Interviewer: The target is a DUF1659 domain-containing protein from Sphingomonadales: MSELSFKIGAFNAETRAVSVTFTSGEIVHKRDVNAVLKADGSYDKTATKARVEEVAMGVAHKIDAGVITAAPADPAPSDD

The starting nanobody, numbered sequentially, is: EVQLVESGGGLVQAGGSLRLSCVASGITISNRPMAWYRQPPGNERDWVATIVRSWILPADSVKGRFTVSRDNAKNTLYLQMNSLEPEDTATYYCWDYTLKIWGQGTLVTVSS

The two are predicted to dock like this:
Amino acid sequence: MSELSFKIGAFNAETRAVSVTFTSGEIVHKRDVNAVLKADGSYDKTATKARVEEVAMGVAHKIDAGVITAAPADPAPSDD
Amino acid sequence: EVQLVESGGGLVQAGGSLRLSCVASGITISNRPMAWYRQPPGNERDWVATIVRSWILPADSVKGRFTVSRDNAKNTLYLQMNSLEPEDTATYYCWDYTLKIWGQGTLVTVSS
Repeated sequence: MSELSFKIGAFNAETRAVSVTFTSGEIVHKRDVNAVLKADGSYDKTATKARVEEVAMGVAHKIDAGVITAAPADPAPSDD
Repeated sequence: EVQLVESGGGLVQAGGSLRLSCVASGITISNRPMAWYRQPPGNERDWVATIVRSWILPADSVKGRFTVSRDNAKNTLYLQMNSLEPEDTATYYCWDYTLKIWGQGTLVTVSS
């Protein structure tokens, strides 16, 4: 299957990250992604979603390269 | 000069289907990361779906209803829209992530 979707979980204020689950068929890949913050330091949901969209393109590439597979879930550290 | 030109918009009934085209000139689109965005009347531009190589990344609001494809021979990106809803009414734009350029847009109106 050549469709990848993602679901953004809760913002963690201590780590300044959101948890993200990427799904493509039987592949389930979880990682944290650094959130985007507004000038006042509050969570910017829209900008963070845009960052996750960019991360998703990289995840798709890693699936093609065989780096990410349908093995049991392996929550890798995320960094953008 | 590089250009993206959208077409195929129009008036369609709810539940209907429509296919939009984005013809590129000045670049070859194969494998490029590209996207469709839309701007509903009076609202900000929203992400619709991204294609990179053969991968499609749809927004939740359109997943299962819209799909993206490209015809490399025609240098054209497509957005196939099915099960259209009035909320899909917007001007639809093609976007190239590498050059950061937009097309002019094509208007889709979905009547109830």

Designer: All structures and binding effects here are computed predictions, with no laboratory measurement behind them.

Interviewer: The binder's Pro33, in CDR1, only grazes target Met57. Does Pro33→Leu give the target a stronger partner than the starting design, our first reference?

Designer: No, a weaker one is predicted, with no reliable pose. So faint a contact hardly explains that; proline may help shape the loop.

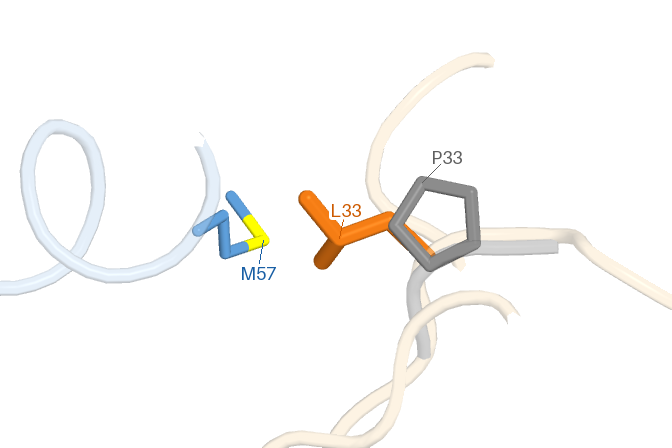
Pro33→Leu near target Met57, with the old side chain gray, the new one orange and target residues blue. Each close-up shows one of several predicted models, with close polar atoms joined by dashes; some don't hold up in repeat predictions, and the text doesn't count them.

Interviewer: In CDR2, binder Arg53 packs and hydrogen-bonds with target His61 and forms a salt bridge with Asp64. Binder Leu57 rests on target Leu4, Ala56 and Met57. Does binding rise after Arg53→Glu with Leu57→Thr?

Designer: No, predicted binding falls sharply, and the pose is uncertain. Glutamate might repel Asp64, and threonine offers less hydrophobic surface, but their effects cannot be separated.

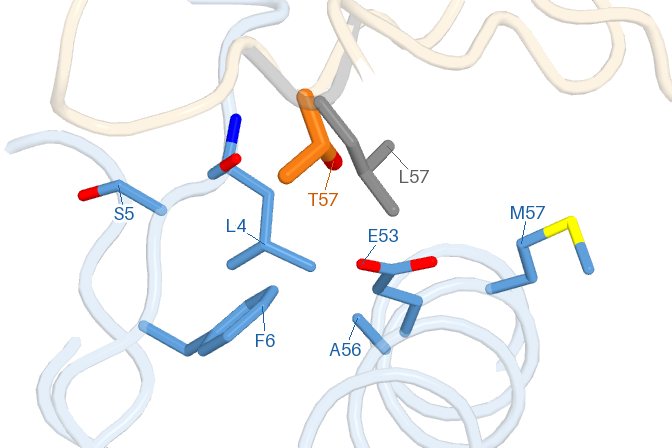
Leu57→Thr overlaid on the reference pose, near target Leu4, Phe6, Ala56 and Met57.

Interviewer: The backbone of binder Ile56 hydrogen-bonds to that of target Ser2 and Leu4, while Tyr97, in CDR3, lies against target Met57. Would Ile56→Val with Tyr97→Phe outcompete the reference?

Designer: No, it is predicted to lose by a wide margin, without a dependable pose. These substitutions remove only a methyl group and a hydroxyl, and the contacts don't reveal which matters.

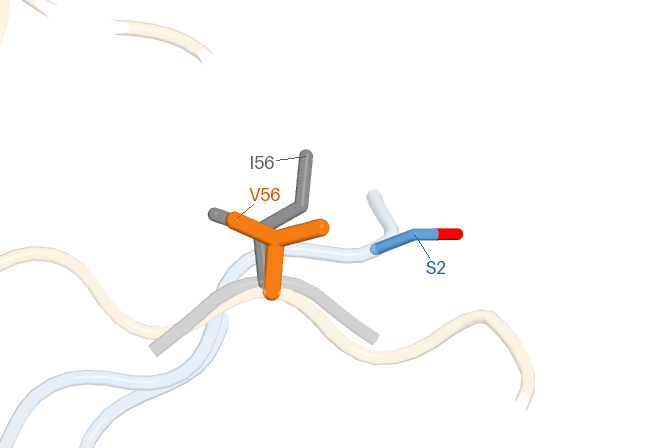
Ile56→Val overlaid on the reference pose, near target Ser2.

Interviewer: Is Ile56→Asn alone, at that same backbone pairing, expected to enhance or reduce affinity?

Designer: It is expected to reduce it, and no convincing pose emerges. Asparagine can make the same backbone bonds, so a hydrophobic side chain may help hold them in place.

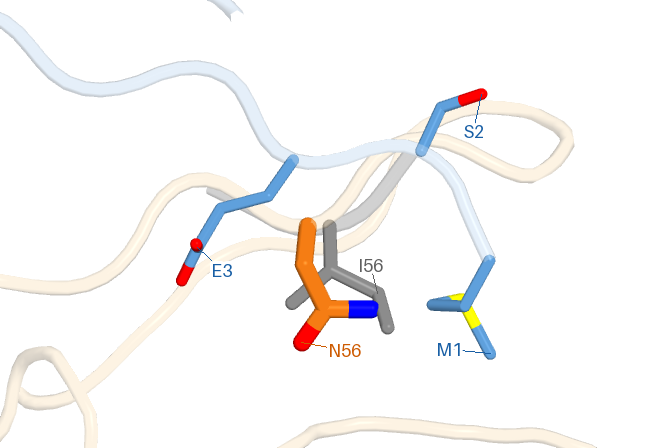
Ile56→Asn near target Met1, Ser2 and Glu3.

Interviewer: Back to the binder's lightly touching Pro33 and hydrophobically packed Leu57. Does Pro33→Gly with Leu57→Asn improve binding?

Designer: No, modelled binding is much worse, with no trustworthy pose. Glycine could loosen CDR1, and a polar amide probably suits the target's Leu4, Ala56 and Met57 poorly. Either could be responsible.

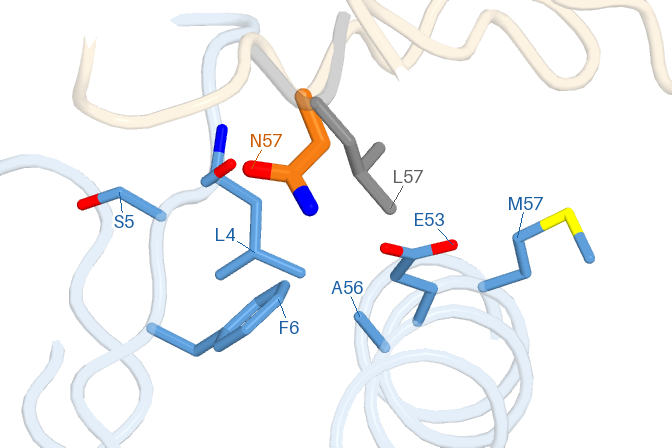
Leu57→Asn overlaid on the reference pose, near target Leu4, Phe6, Ala56 and Met57.

Interviewer: Would Arg53→Gly with Tyr97→Arg mature affinity? The old residues meet target His61 and Asp64, and target Met57, respectively.

Designer: No, predicted affinity erodes, and the placement is unresolved. Glycine cannot make the salt bridge, and arginine brings charge where a ring met methionine. Both are plausible costs.

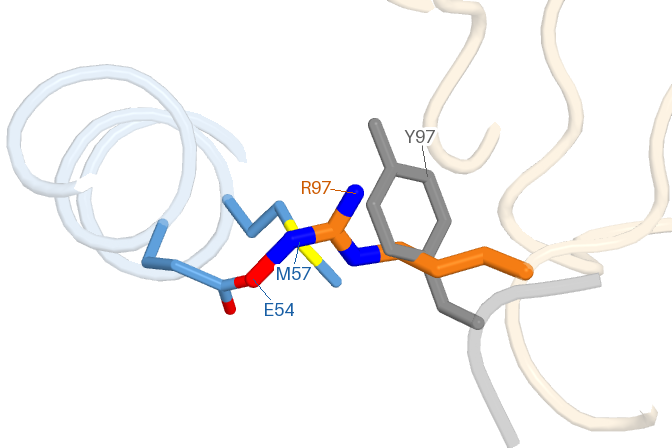
Tyr97→Arg near target Glu54 and Met57.

Interviewer: At those same contacts, does Arg53→Tyr with Tyr97→Arg make a stronger partner?

Designer: No, again a weaker one is predicted, with an uncertain pose. Bulk at binder position 53 doesn't rescue the pair. Both designs lose Arg53 and gain Arg97, so the cause stays open.

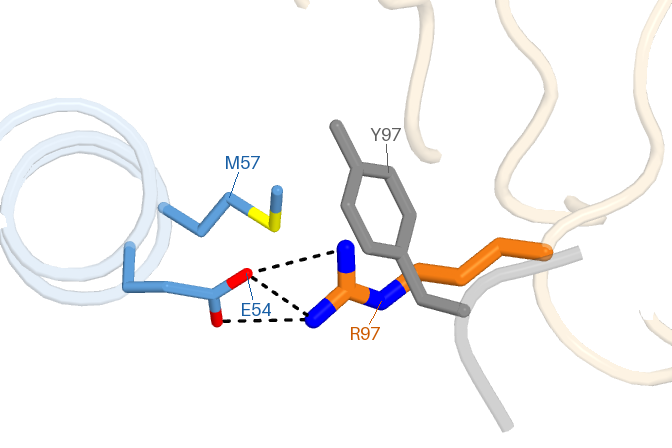
Tyr97→Arg, from the design with Tyr53, near target Glu54 and Met57.

Interviewer: Binder Ile56 still pairs with the backbone of target Ser2 and Leu4. Does binding rise after Ile56→Leu?

Designer: Yes, it rises in the prediction, and this becomes the reference. Leucine keeps the backbone bonds and adds packing on target Met1, although binder Arg53 stops packing on target His61. Branching farther from the backbone probably helps it reach the methionine.

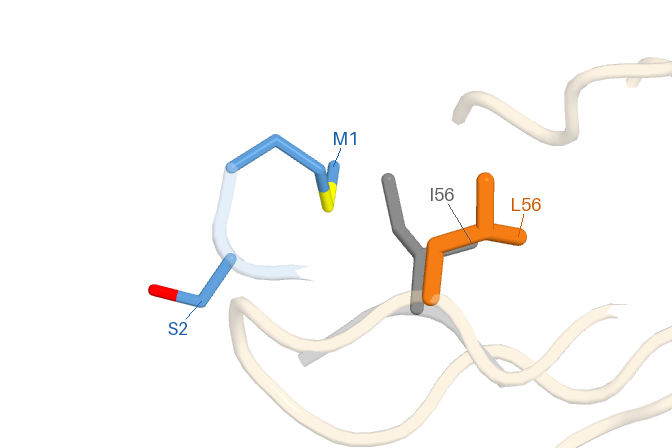
Ile56→Leu near target Met1 and Ser2.

Interviewer: Binder Pro58, in CDR2, sits against target Glu3. Would Pro58→Thr outcompete the new reference?

Designer: No, it is predicted to lose. Threonine gains a backbone hydrogen bond with target Leu4, and binder Ile51 reaches target Met1, but the Glu3 packing goes. That packing, or proline's rigidity, may be worth more than the additions.

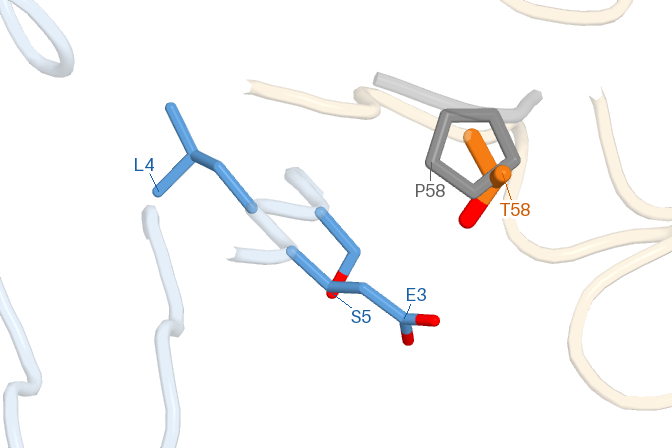
Pro58→Thr near target Glu3, Leu4 and Ser5.

Interviewer: Is Leu57→Ile expected to enhance or reduce affinity? The binder's leucine touches target Leu4, Ala56 and Met57.

Designer: It is expected to enhance it, so Ile57 joins Leu56 in the reference. Isoleucine keeps all those partners and adds target Phe6. Its shape seems to fit this hydrophobic patch between strand and helix more fully.

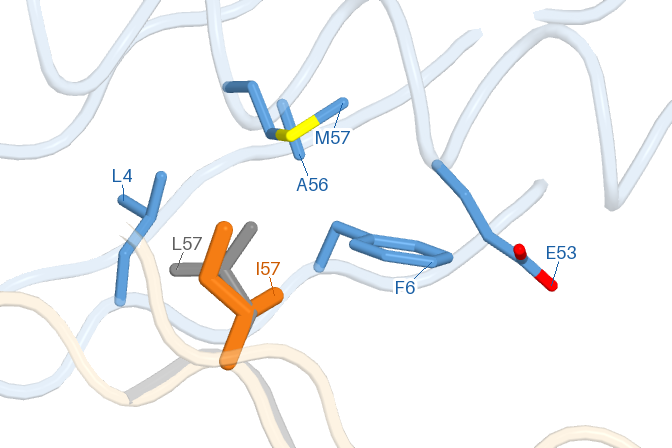
Leu57→Ile near target Leu4, Phe6, Ala56 and Met57.

Interviewer: Binder Pro58 remains against target Glu3. Does Pro58→Tyr make it bind better?

Designer: No, computed binding is far worse. Tyrosine keeps the Glu3 packing and adds a backbone bond to target Leu4. However, binder Thr50 leaves target Met57, and binder Asp60 loses a salt bridge to target Lys7. As with threonine, replacing proline may unsettle the loop.

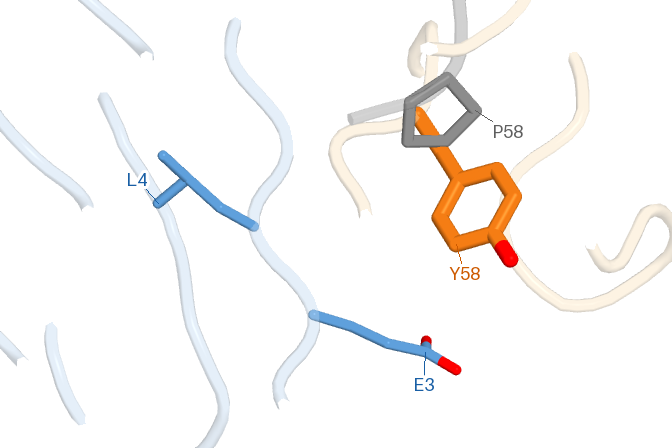
Pro58→Tyr near target Glu3 and Leu4.

Interviewer: Binder Val52, in CDR2, packs against target Met57, and Pro58 against target Glu3. Would Val52→Thr with Pro58→Tyr mature affinity?

Designer: Yes, predicted affinity improves greatly, and both enter the reference. Thr52 packs on target Ala60 and hydrogen-bonds to Asp64, while Tyr58 rests on Glu3. Binder Pro33 and Ala35 gain contact with target His61 and Met57, respectively. Binder Arg53 trades its Asp64 salt bridge for a backbone hydrogen bond, while binder Trp55 and Trp47 lose packing on target Asp64 and Lys49, respectively.

Only Thr52 distinguishes this from the previous design, so it makes the difference when Tyr58 is present, probably because its hydroxyl anchors the loop on Asp64. Whether Tyr58 itself helps is unknown.

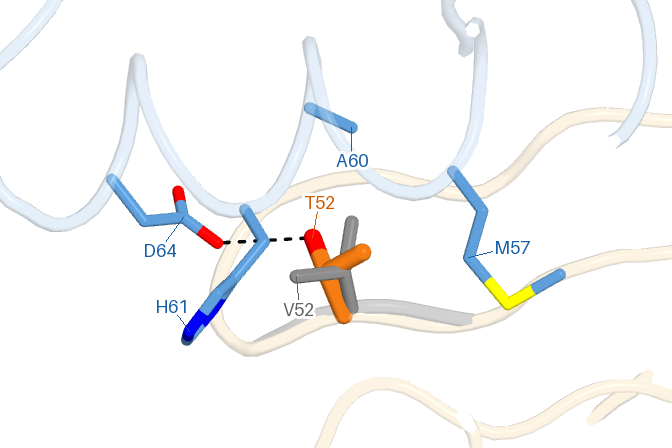
Val52→Thr, with the old binder overlaid on the new pose, near target Met57, Ala60, His61 and Asp64.

Interviewer: Binder Arg53 now packs on target Asp64 and hydrogen-bonds with it, including to its backbone. Does Arg53→Gln give a stronger partner?

Designer: No, a much weaker one is predicted. The pose shifts, leaving glutamine just brushing target Met1. Despite new contacts elsewhere, binder Pro33, Ala35 and Ile51 lose their packing. Arginine's length and charge may help seat the binder at Asp64 even without a salt bridge.

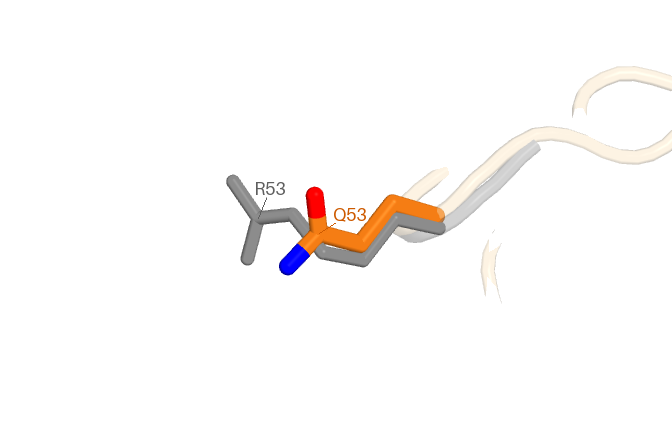
Arg53→Gln, with the old binder overlaid on the new pose and no target residue close enough to draw.

Interviewer: Binder Ser54, in CDR2, hydrogen-bonds to target Ser2 through its backbone, and to Asp64 through both backbone and side chain. Binder Tyr97 covers target Met57 and Gly58. Does binding rise after Ser54→Met with Tyr97→Gly?

Designer: No, it falls steeply in the prediction, with no reliable pose. Methionine lacks the hydroxyl and glycine lacks the ring; either loss could matter.

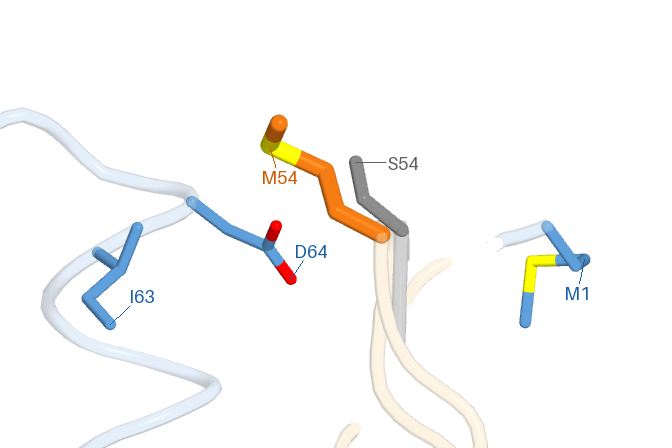
Ser54→Met overlaid on the reference pose, near target Met1, Ile63 and Asp64.

Interviewer: Binder Ala59, in CDR2, has no lasting contact with the target. Would Ala59→Pro outcompete the reference?

Designer: No, it is predicted to lose heavily. Proline reaches target Phe6 and Lys49, but binder Ile57, Ala35 and Arg53 lose packing on target Phe6, Met57 and Asp64, respectively. Its constrained backbone may pull established contacts out of position.

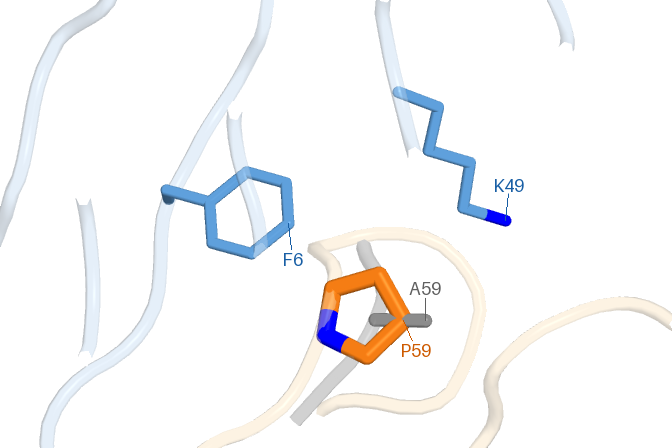
Ala59→Pro, with the old binder overlaid on the new pose, near target Phe6 and Lys49.

Interviewer: Is Ser54→Gly alone expected to enhance or reduce affinity, given that serine's bonds to target Ser2 and Asp64?

Designer: It is expected to reduce it greatly. Glycine keeps the Ser2 bond but loses those to Asp64. Binder Lys63 gains packing on target Ser5, while binder Pro33, Ala35 and Thr50 lose theirs on the target's helix. Serine's hydroxyl likely anchors the loop, and glycine's flexibility may add to the cost.

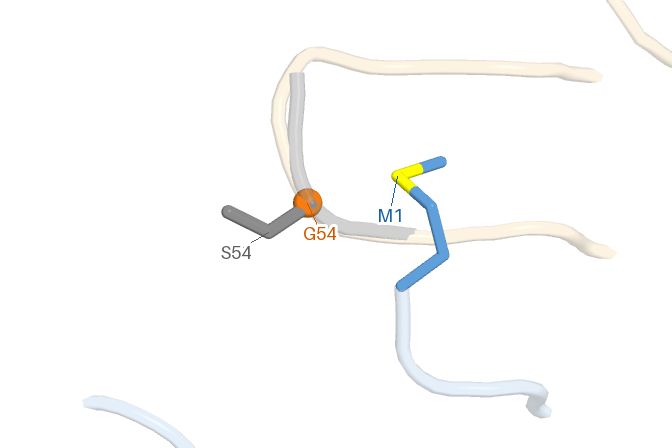
Ser54→Gly near target Met1.

Interviewer: Which design comes out best overall?

Designer: The one carrying Val52→Thr, Ile56→Leu, Leu57→Ile and Pro58→Tyr. It is predicted to bind far better than the start, with a confidently modelled interface: EVQLVESGGGLVQAGGSLRLSCVASGITISNRPMAWYRQPPGNERDWVATITRSWLIYADSVKGRFTVSRDNAKNTLYLQMNSLEPEDTATYYCWDYTLKIWGQGTLVTVSS

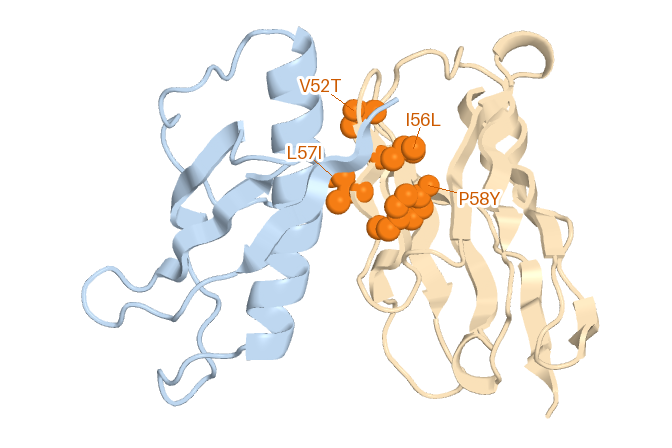
The final complex, with the target pale blue, the binder pale orange and the substituted side chains as orange spheres.

Interviewer: What does this target want from a binder?

Designer: The predictions favor a CDR2 that pairs with the target's first strand while gripping the neighboring helix. Binder Ser54 and Leu56 supply the backbone bonds. Hydrophobic shape matters: leucine at binder position 56 reaches target Met1, and isoleucine at 57 reaches target Phe6. Binder Trp55 spans strand and helix, while Trp47 meets target Phe6 and Glu53, though neither tryptophan is varied.

At target Asp64, the predictions favor small hydroxyl side chains at binder positions 52 and 54, with arginine between them. Target Met57 is covered by binder Ala35, Thr50, Trp95 and Tyr97.

They disfavor replacing binder Arg53 or Ser54, and introducing Leu33, Asn56 or Pro59. Polar residues at 57 and replacements of Tyr97 also fare poorly, though only in paired substitutions. Position 58 depends on context: tyrosine is favored only alongside Thr52, and an extra backbone bond there does not make up for contacts lost elsewhere.